# A nanobody against a stress-response A/B barrel protein

The most distinctive residue of this site was a helical lysine, ringed by polar and aromatic side chains from the binder. The target was a stress-response A/B barrel domain-containing protein from Verrucomicrobiota, and the binder was a nanobody. All structures and binding effects here were computed, not measured, and may be mistaken.

Target sequence: MIHNVYFWLKKEVTAEQRATFESELKLLPKISYLASGAVGKPAATEARPVTDHSFDYSLSLTFKTMAEHVFYQGDCPDHKRFVDKCKPLFEKVIVYDTEELA

Starting nanobody: QVQLVESGGGLVQAGGSLRLSCAASGFTYPVWRMEWYRQAPGKEREGVAWINGDGHGTRYADSVKGRFTISRDNAKNTVYLQMNSLKPEDTAVYYCNVDLKPSPSTLLFYWGQGTQVTVSA

Computed backbone of the complex, before any changes:
């Protein structure tokens, strides 16, 4: 299953706080039990009615099992570290969890 | 306009107790989660306890398990933190955090101004 997250940071976030957010976000794809992971920013694609470039950062984590996702959300120390350090910077978060079509 | 007002902080001797309150107002969205965080001088902010919107799910940091209890009053939109057996290392500014859920995929995050807790030896 793929866990897709889009972050909007608070407007008052400083350049230093933004650098901290980026540093912490980059650690999440390195979690050892993931199948894969990536982090990003809005790509410089053409502005279209269906393209939302308004987010600040993205996270995509692929879990091998639903149990790994449950562990990530509830008990994973790496996730807890990210939330503890970075949640004060969040304005808005949108999550799209997907499973592969059969 | 969303407002979170913490109260109940103060100075207390080690082994004593305090009860923090956070009154949340100014919104119509469902509450997904209410939390307490703390930040000691020179340290990073850390999660202490949380309670889900229906009041049945709770979770605590290991450092406070058995000593702190989170609860809420749904009628007042108020979350409480009962802190017992306080230690000097519990000295921090305590922050209330509310997660609102305007839609199935979206969370909005709001923070209070914080209330100081000081535990003297």
């Amino acid at each position: 299953m793929i866990h897709n997250v889009y972050f909007w940071l608070k407007k008052e976030v400083t350049a230093e706080q933004r650098a901290t957010f980026e540093s912490e976000l980059k650690l999440l794809p390195k979690i050892s039990y993931l199948a894969s992971g990536a982090v990003g920013k809005p790509a410089a694609t053409e502005a279209r009615p269906v393209t939302d470039h308004s987010f600040d950062y993205s996270l995509s984590l692929t879990f091998k099992t639903m149990a790994e996702h449950v562990f990530y959300q509830g008990d994973c120390p790496d996730h807890k570290r990210f939330v503890d350090k970075c949640k004060p910077l969040f304005e808005k978060v949108i999550v799209y969890d997907t499973e592969e079509l059969a | 306009q969303v407002q979170l007002v913490e109260s109940g902080g103060g100075l207390v001797q080690a082994g004593g107790s305090l009860r923090l309150s956070c009154a949340a107002s100014g919104f119509t969205y469902p509450v997904w989660r209410m939390e307490w965080y703390r930040q000691a001088p020179g340290k990073e902010r850390e999660g202490v306890a949380w309670i889900n919107g229906d009041g049945h799910g709770t979770r605590y940091a290991d450092s406070v398990k058995g000593r702190f209890t989170i609860s809420r009053d749904n009628a007042k939109n108020t979350v409480y933190l009962q802190m017992n057996s306080l230690k000097p290392e519990d000295t921090a500014v305590y922050y209330c955090n509310v997660d609102l859920k305007p839609s199935p995929s979206t969370l909005l995050f709001y923070w209070g101004q914080g209330t100081q807790v000081t535990v003297s030896a």

Numbering runs sequentially along each chain, without an antibody scheme. The lysine was the target's Lys87. It formed salt bridges with the binder's Glu35 and Asp99, hydrogen-bonded to Asn97, and lay against Phe109 and Trp111. Nearby, CDR3 paired with a target strand while framework residues met the helical surface. All mutations were in the binder, each variant being built on the baseline, the best design so far.

## CDR3 along the target strand

With L107V and F109D, the predicted interaction with the target suffered badly. Leu107 had paired backbones with the target's Val93, and Phe109 had rested against Lys87, Phe90, Lys92 and Val93. No reliable pose emerged. Burying a carboxylate among those largely nonpolar surfaces would be costly, although valine may have contributed.

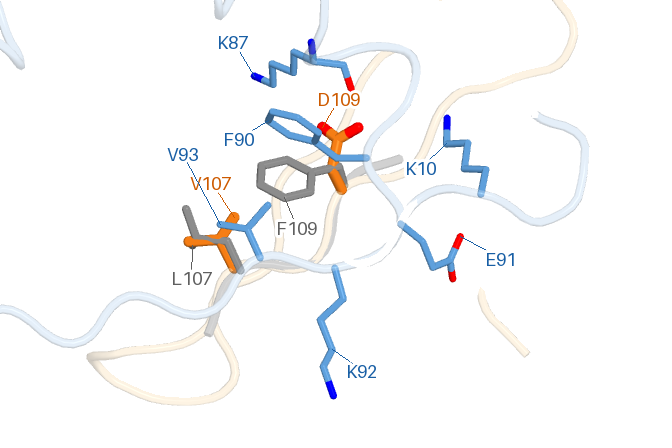
F109D and L107V near the target's Lys87, Phe90 and Val93, with old side chains gray, new ones orange and target residues blue. The close-ups each come from a single predicted structure, whose polar contacts are dashed; the text goes by what most predictions agree on, which may be fewer bonds.

The thing to know about S105W with L107Q is that it greatly weakened predicted binding. Ser105 and Leu107 had hydrogen-bonded through their backbones to the target's Val95 and Val93, and the variant could not be placed with confidence. Such bonds need no particular side chain, so added bulk or polarity may have disturbed the pairing indirectly.

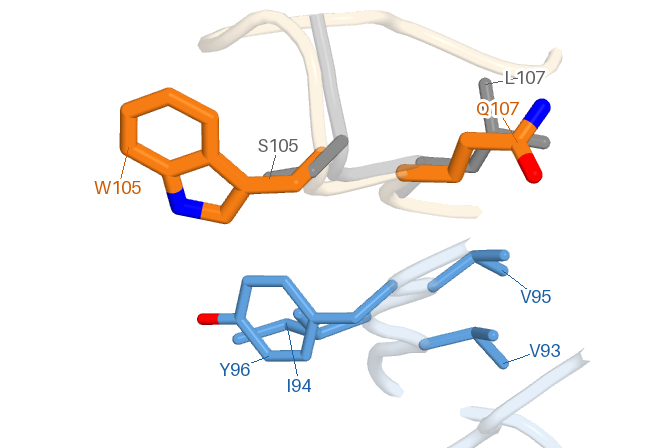
S105W and L107Q beside the target's Val93 through Tyr96.

E46S with L107P was a large predicted regression from the baseline. Framework Glu46 had only grazed the target's Asp84, and the modelled pose became uncertain. Proline was the likelier culprit, since it lacks the amide hydrogen that a pairing strand donates.

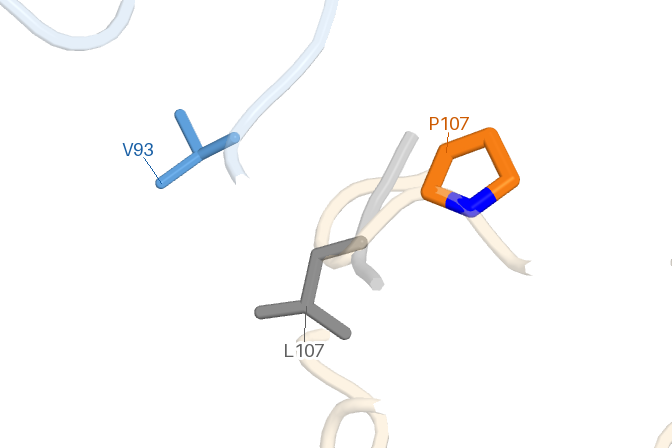
L107P beside the target's Val93.

The form carrying D99Y and L107Y was predicted to perform far worse than the baseline. It had no dependable pose. Tyrosine at 99 removed a charge partner of the target's Lys87, while tyrosine at 107 enlarged the residue paired with Val93; this variant alone could not separate their effects.

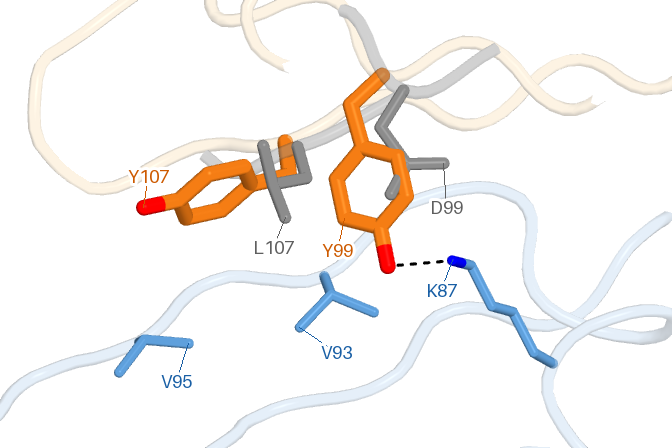
L107Y and D99Y with the target's Lys87, Val93 and Val95.

Under L108E and F109T, predicted affinity fell sharply. Both original residues had leaned on the target's Lys92, and no convincing complex remained. Glutamate might seem a natural partner for lysine, but the pair probably gave up too much hydrophobic surface, including the ring that reached Phe90.

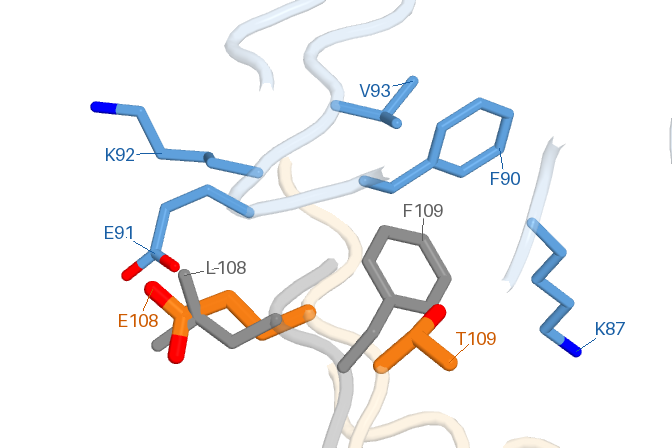
F109T and L108E near the target's Lys87, Phe90, Lys92 and Val93.

For S105N with L108Y, predicted affinity improved over the baseline. Asn105 kept the backbone pairing with the target's Val95 and added a hydrogen bond to that backbone, as its side-chain amide is suited to do. Tyr108 lay against Lys92, as leucine had. The binder's Phe109 also gained backbone hydrogen bonds to Lys10 and Glu91, suggesting a better-seated strand. Both mutations were carried forward.

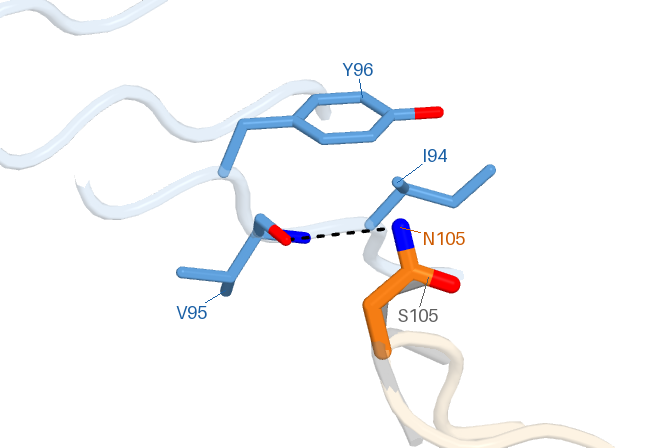
S105N beside the target's Ile94, Val95 and Tyr96.

## The framework and CDR3 across helix and strand

With G47A and Y108A, the modelled interaction suffered heavily. Framework Gly47 had made a backbone hydrogen bond to the target's Asp84, and Tyr108 had covered Lys92. The pose was no longer well defined. Alanine could have crowded the helix at 47, left too little packing surface at 108, or both.

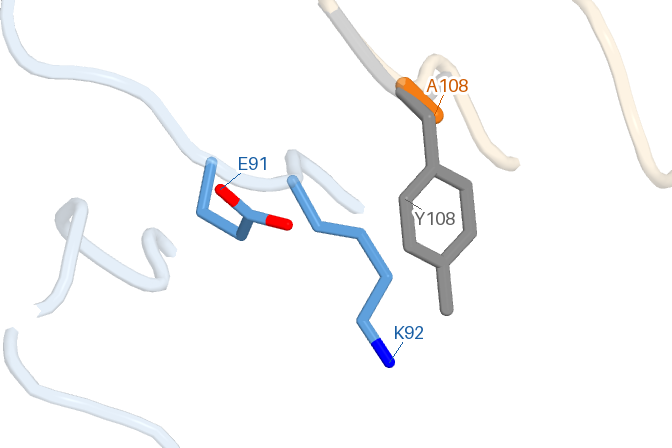
Y108A near the target's Glu91 and Lys92.

The pair D99S and N105D strongly weakened the predicted interaction. No trustworthy pose was found. Serine could not replace the salt bridge to the target's Lys87, and aspartate, though shaped like asparagine, lacks a side-chain donor to offer the Val95 backbone. Either loss might have mattered.

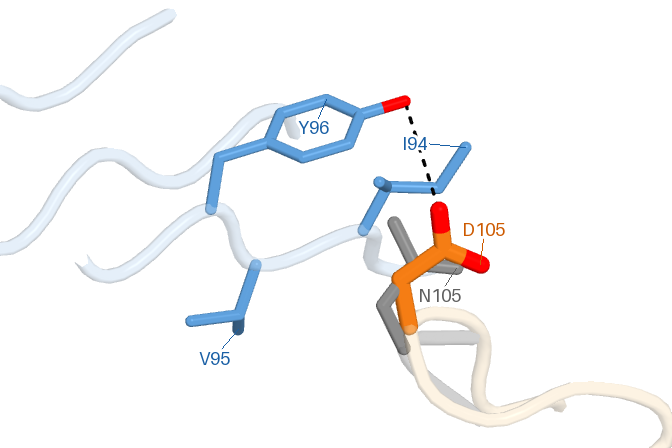
N105D beside the target's Ile94, Val95 and Tyr96.

E46V with L107Y was a predicted improvement on the baseline. Val46 settled against the target's Asp84, removing a negative charge from beside that acid. Tyr107 kept the Val93 pairing and added contact with Val95, although the binder's Phe109 lost its bond to Lys10. Both mutations were kept. Tyrosine's fit here cast suspicion on D99Y in the earlier pair, though the background had changed.

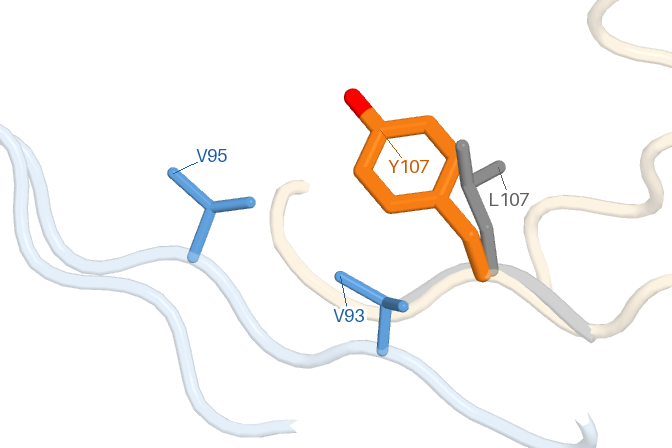
L107Y with the target's Val93 and Val95.

The D99Q and F109Y form performed far below the baseline in the prediction. Gln99 only brushed the target's Lys87, and the binder's Asn97 lost its hydrogen bond to that lysine, while framework Tyr37 gained one. Tyr109 kept most of the phenylalanine's contacts but lost Lys92. A neutral hydrogen bond was apparently poor compensation, though the added hydroxyl may share the blame.

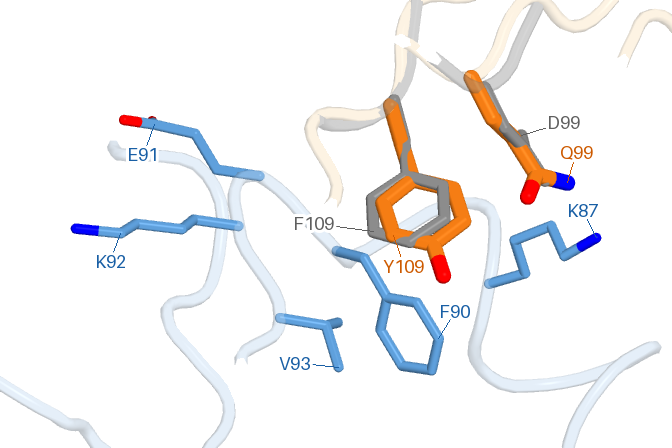
F109Y and D99Q near the target's Lys87, Phe90, Lys92 and Val93.

Under G47R and Y107F, expected affinity went down. Arg47 formed a salt bridge with the target's Asp84 and touched Val83, but the binder's Glu44 and Arg45 lost contact with Lys85 and Pro88. Phe107 retained the backbone pairing but no longer touched Val95. The bulky arginine may have pushed the framework off the helix.

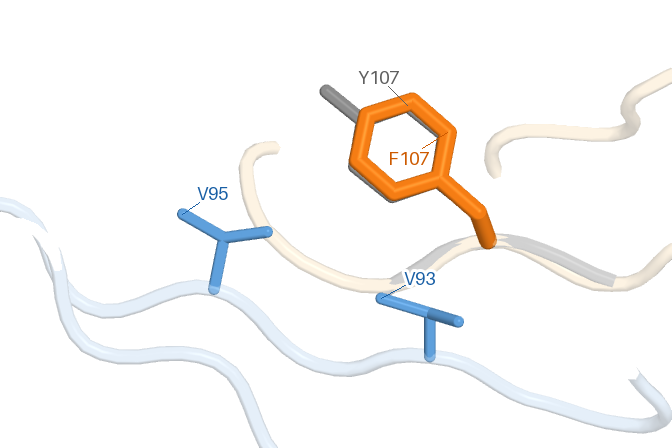
Y107F with the target's Val93 and Val95.

For V46N with F109Q, computed affinity was greatly diminished. Polar amides replaced the valine against the target's Asp84 and the ring spanning Lys87 and Phe90, and the binder's position became uncertain. This again suggested that 109 needed a nonpolar ring, without isolating it.

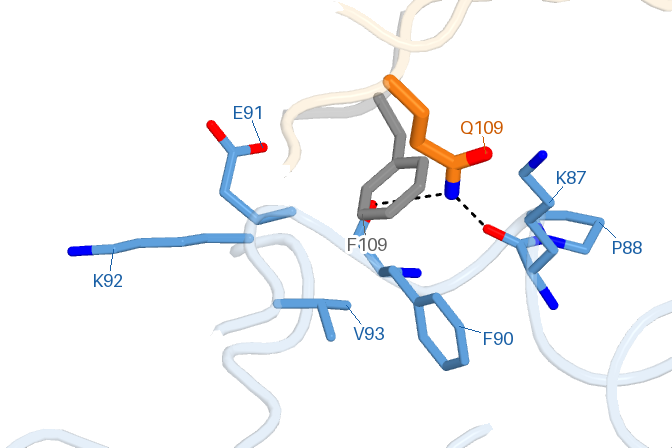
F109Q near the target's Lys87, Pro88, Phe90 and Val93.

With D99R and Y107R, the predicted interaction suffered severely. No secure pose remained. Arginine at 99 would put a positive charge beside the target's Lys87 where a negative one had been, and at 107 it would replace the ring against Val95 with a flexible, charged chain.

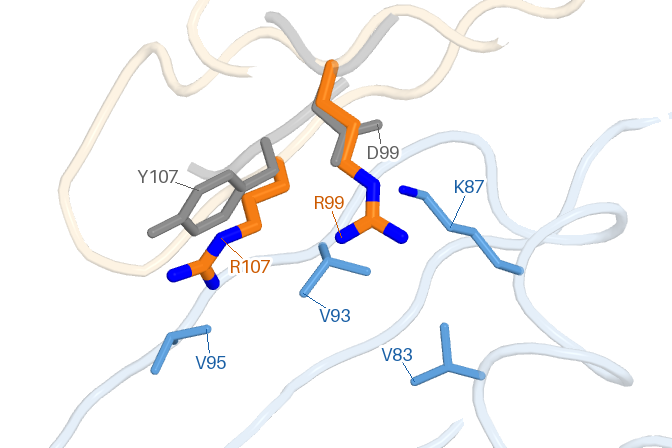
Y107R and D99R, laid onto the earlier design's pose, with the target's Val83, Lys87, Val93 and Val95.

Combining N105I and Y107E weakened predicted binding substantially. Both positions kept their backbone pairing, and Ile105 gained contact with the target's Ile94 and Tyr96. However, asparagine's extra hydrogen bond and tyrosine's packing, both involving Val95, disappeared. Strand pairing alone was apparently not enough.

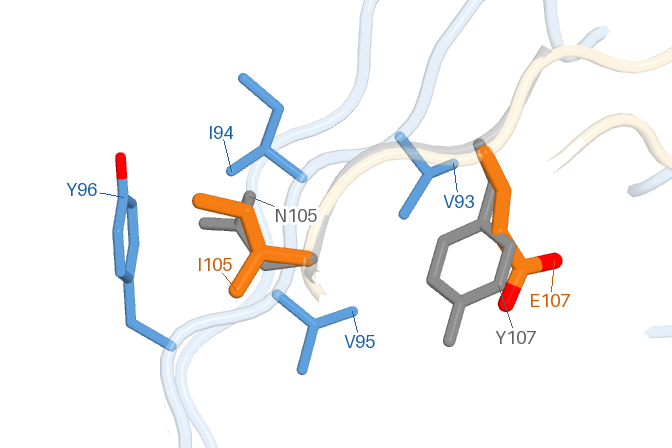
N105I and Y107E along the target's Val93 through Tyr96.

D99W with Y107I marked a steep predicted regression. The complex could not be modelled reliably. Tryptophan offered no counter-charge to the target's Lys87, and the shorter, branched isoleucine may not have reached Val95.

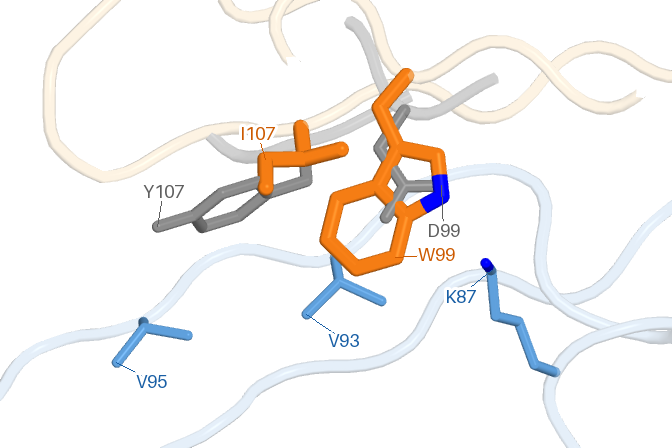
Y107I and D99W with the target's Lys87, Val93 and Val95.

## CDR1, CDR2 and the adjoining framework

The Y29E form was predicted to perform better than the baseline. Neither tyrosine nor glutamate at this CDR1 position touched the target consistently, so the contacts did not explain the gain. The mutation was carried forward.

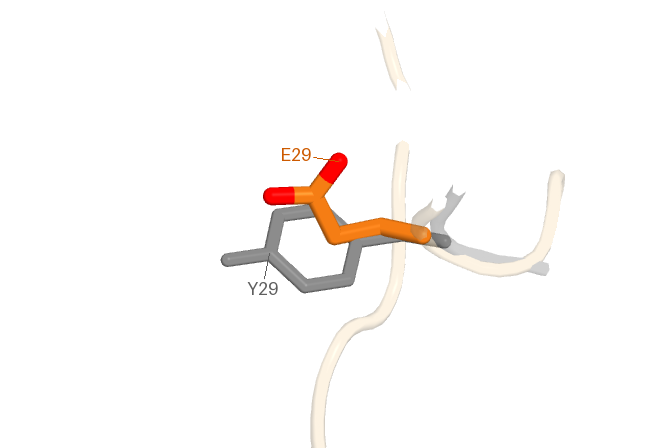
Y29E, with no target residue close enough to be drawn.

Under V48I and N52Y, predicted affinity went up. Neither framework position 48 nor CDR2 position 52 had a lasting target contact before or after. The binder's Gly47 gained a backbone hydrogen bond to the target's Lys80, while its Arg33 came near the like-charged Lys87. A small repositioning may have helped, but neither mutation could be credited alone. Both were retained.

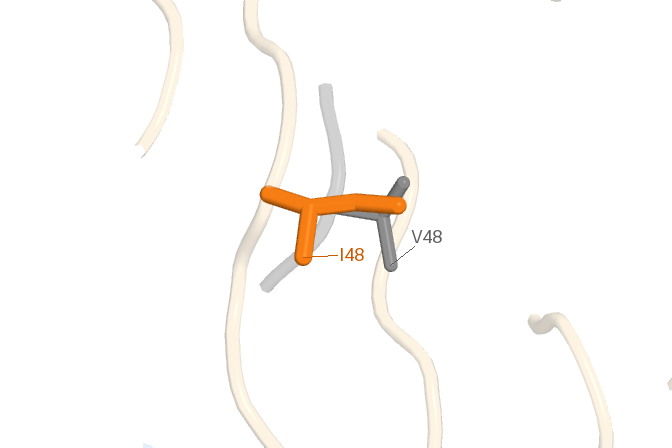
V48I, with no target residue close enough to be drawn.

## The whole interface

That variant was the best overall, carrying Y29E, E46V, V48I, N52Y, S105N, L107Y and L108Y. It had a confidently modelled interface and was predicted to bind far better than the starting nanobody.

Final nanobody: QVQLVESGGGLVQAGGSLRLSCAASGFTEPVWRMEWYRQAPGKERVGIAWIYGDGHGTRYADSVKGRFTISRDNAKNTVYLQMNSLKPEDTAVYYCNVDLKPSPNTYYFYWGQGTQVTVSA

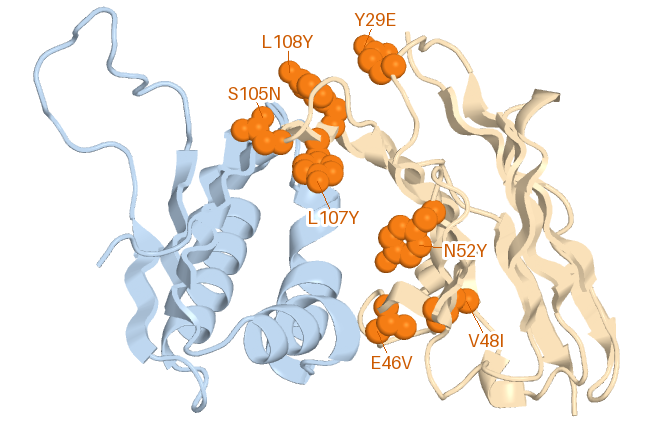
The final complex, with the target pale blue, the binder pale orange and side chains that differ from the start as orange spheres.

The predictions favored surrounding the target's Lys87 with the binder's acidic Glu35 and Asp99, polar Asn97, and aromatic Phe109 and Trp111. Every variant replacing Asp99 or Phe109 fared far worse, though always with a second mutation. Along the target strand, they favored intact backbone pairing, with a hydrogen-bonding asparagine at binder position 105, tyrosine at 107 against Val95, and a large side chain such as tyrosine at 108 over Lys92. Beside the target's Asp84, they favored valine at 46 and glycine at 47. The changes to avoid, on the same predicted evidence, were loss of the acid at 99, polar replacements at 109, proline or charge within the paired strand, and added bulk at 47.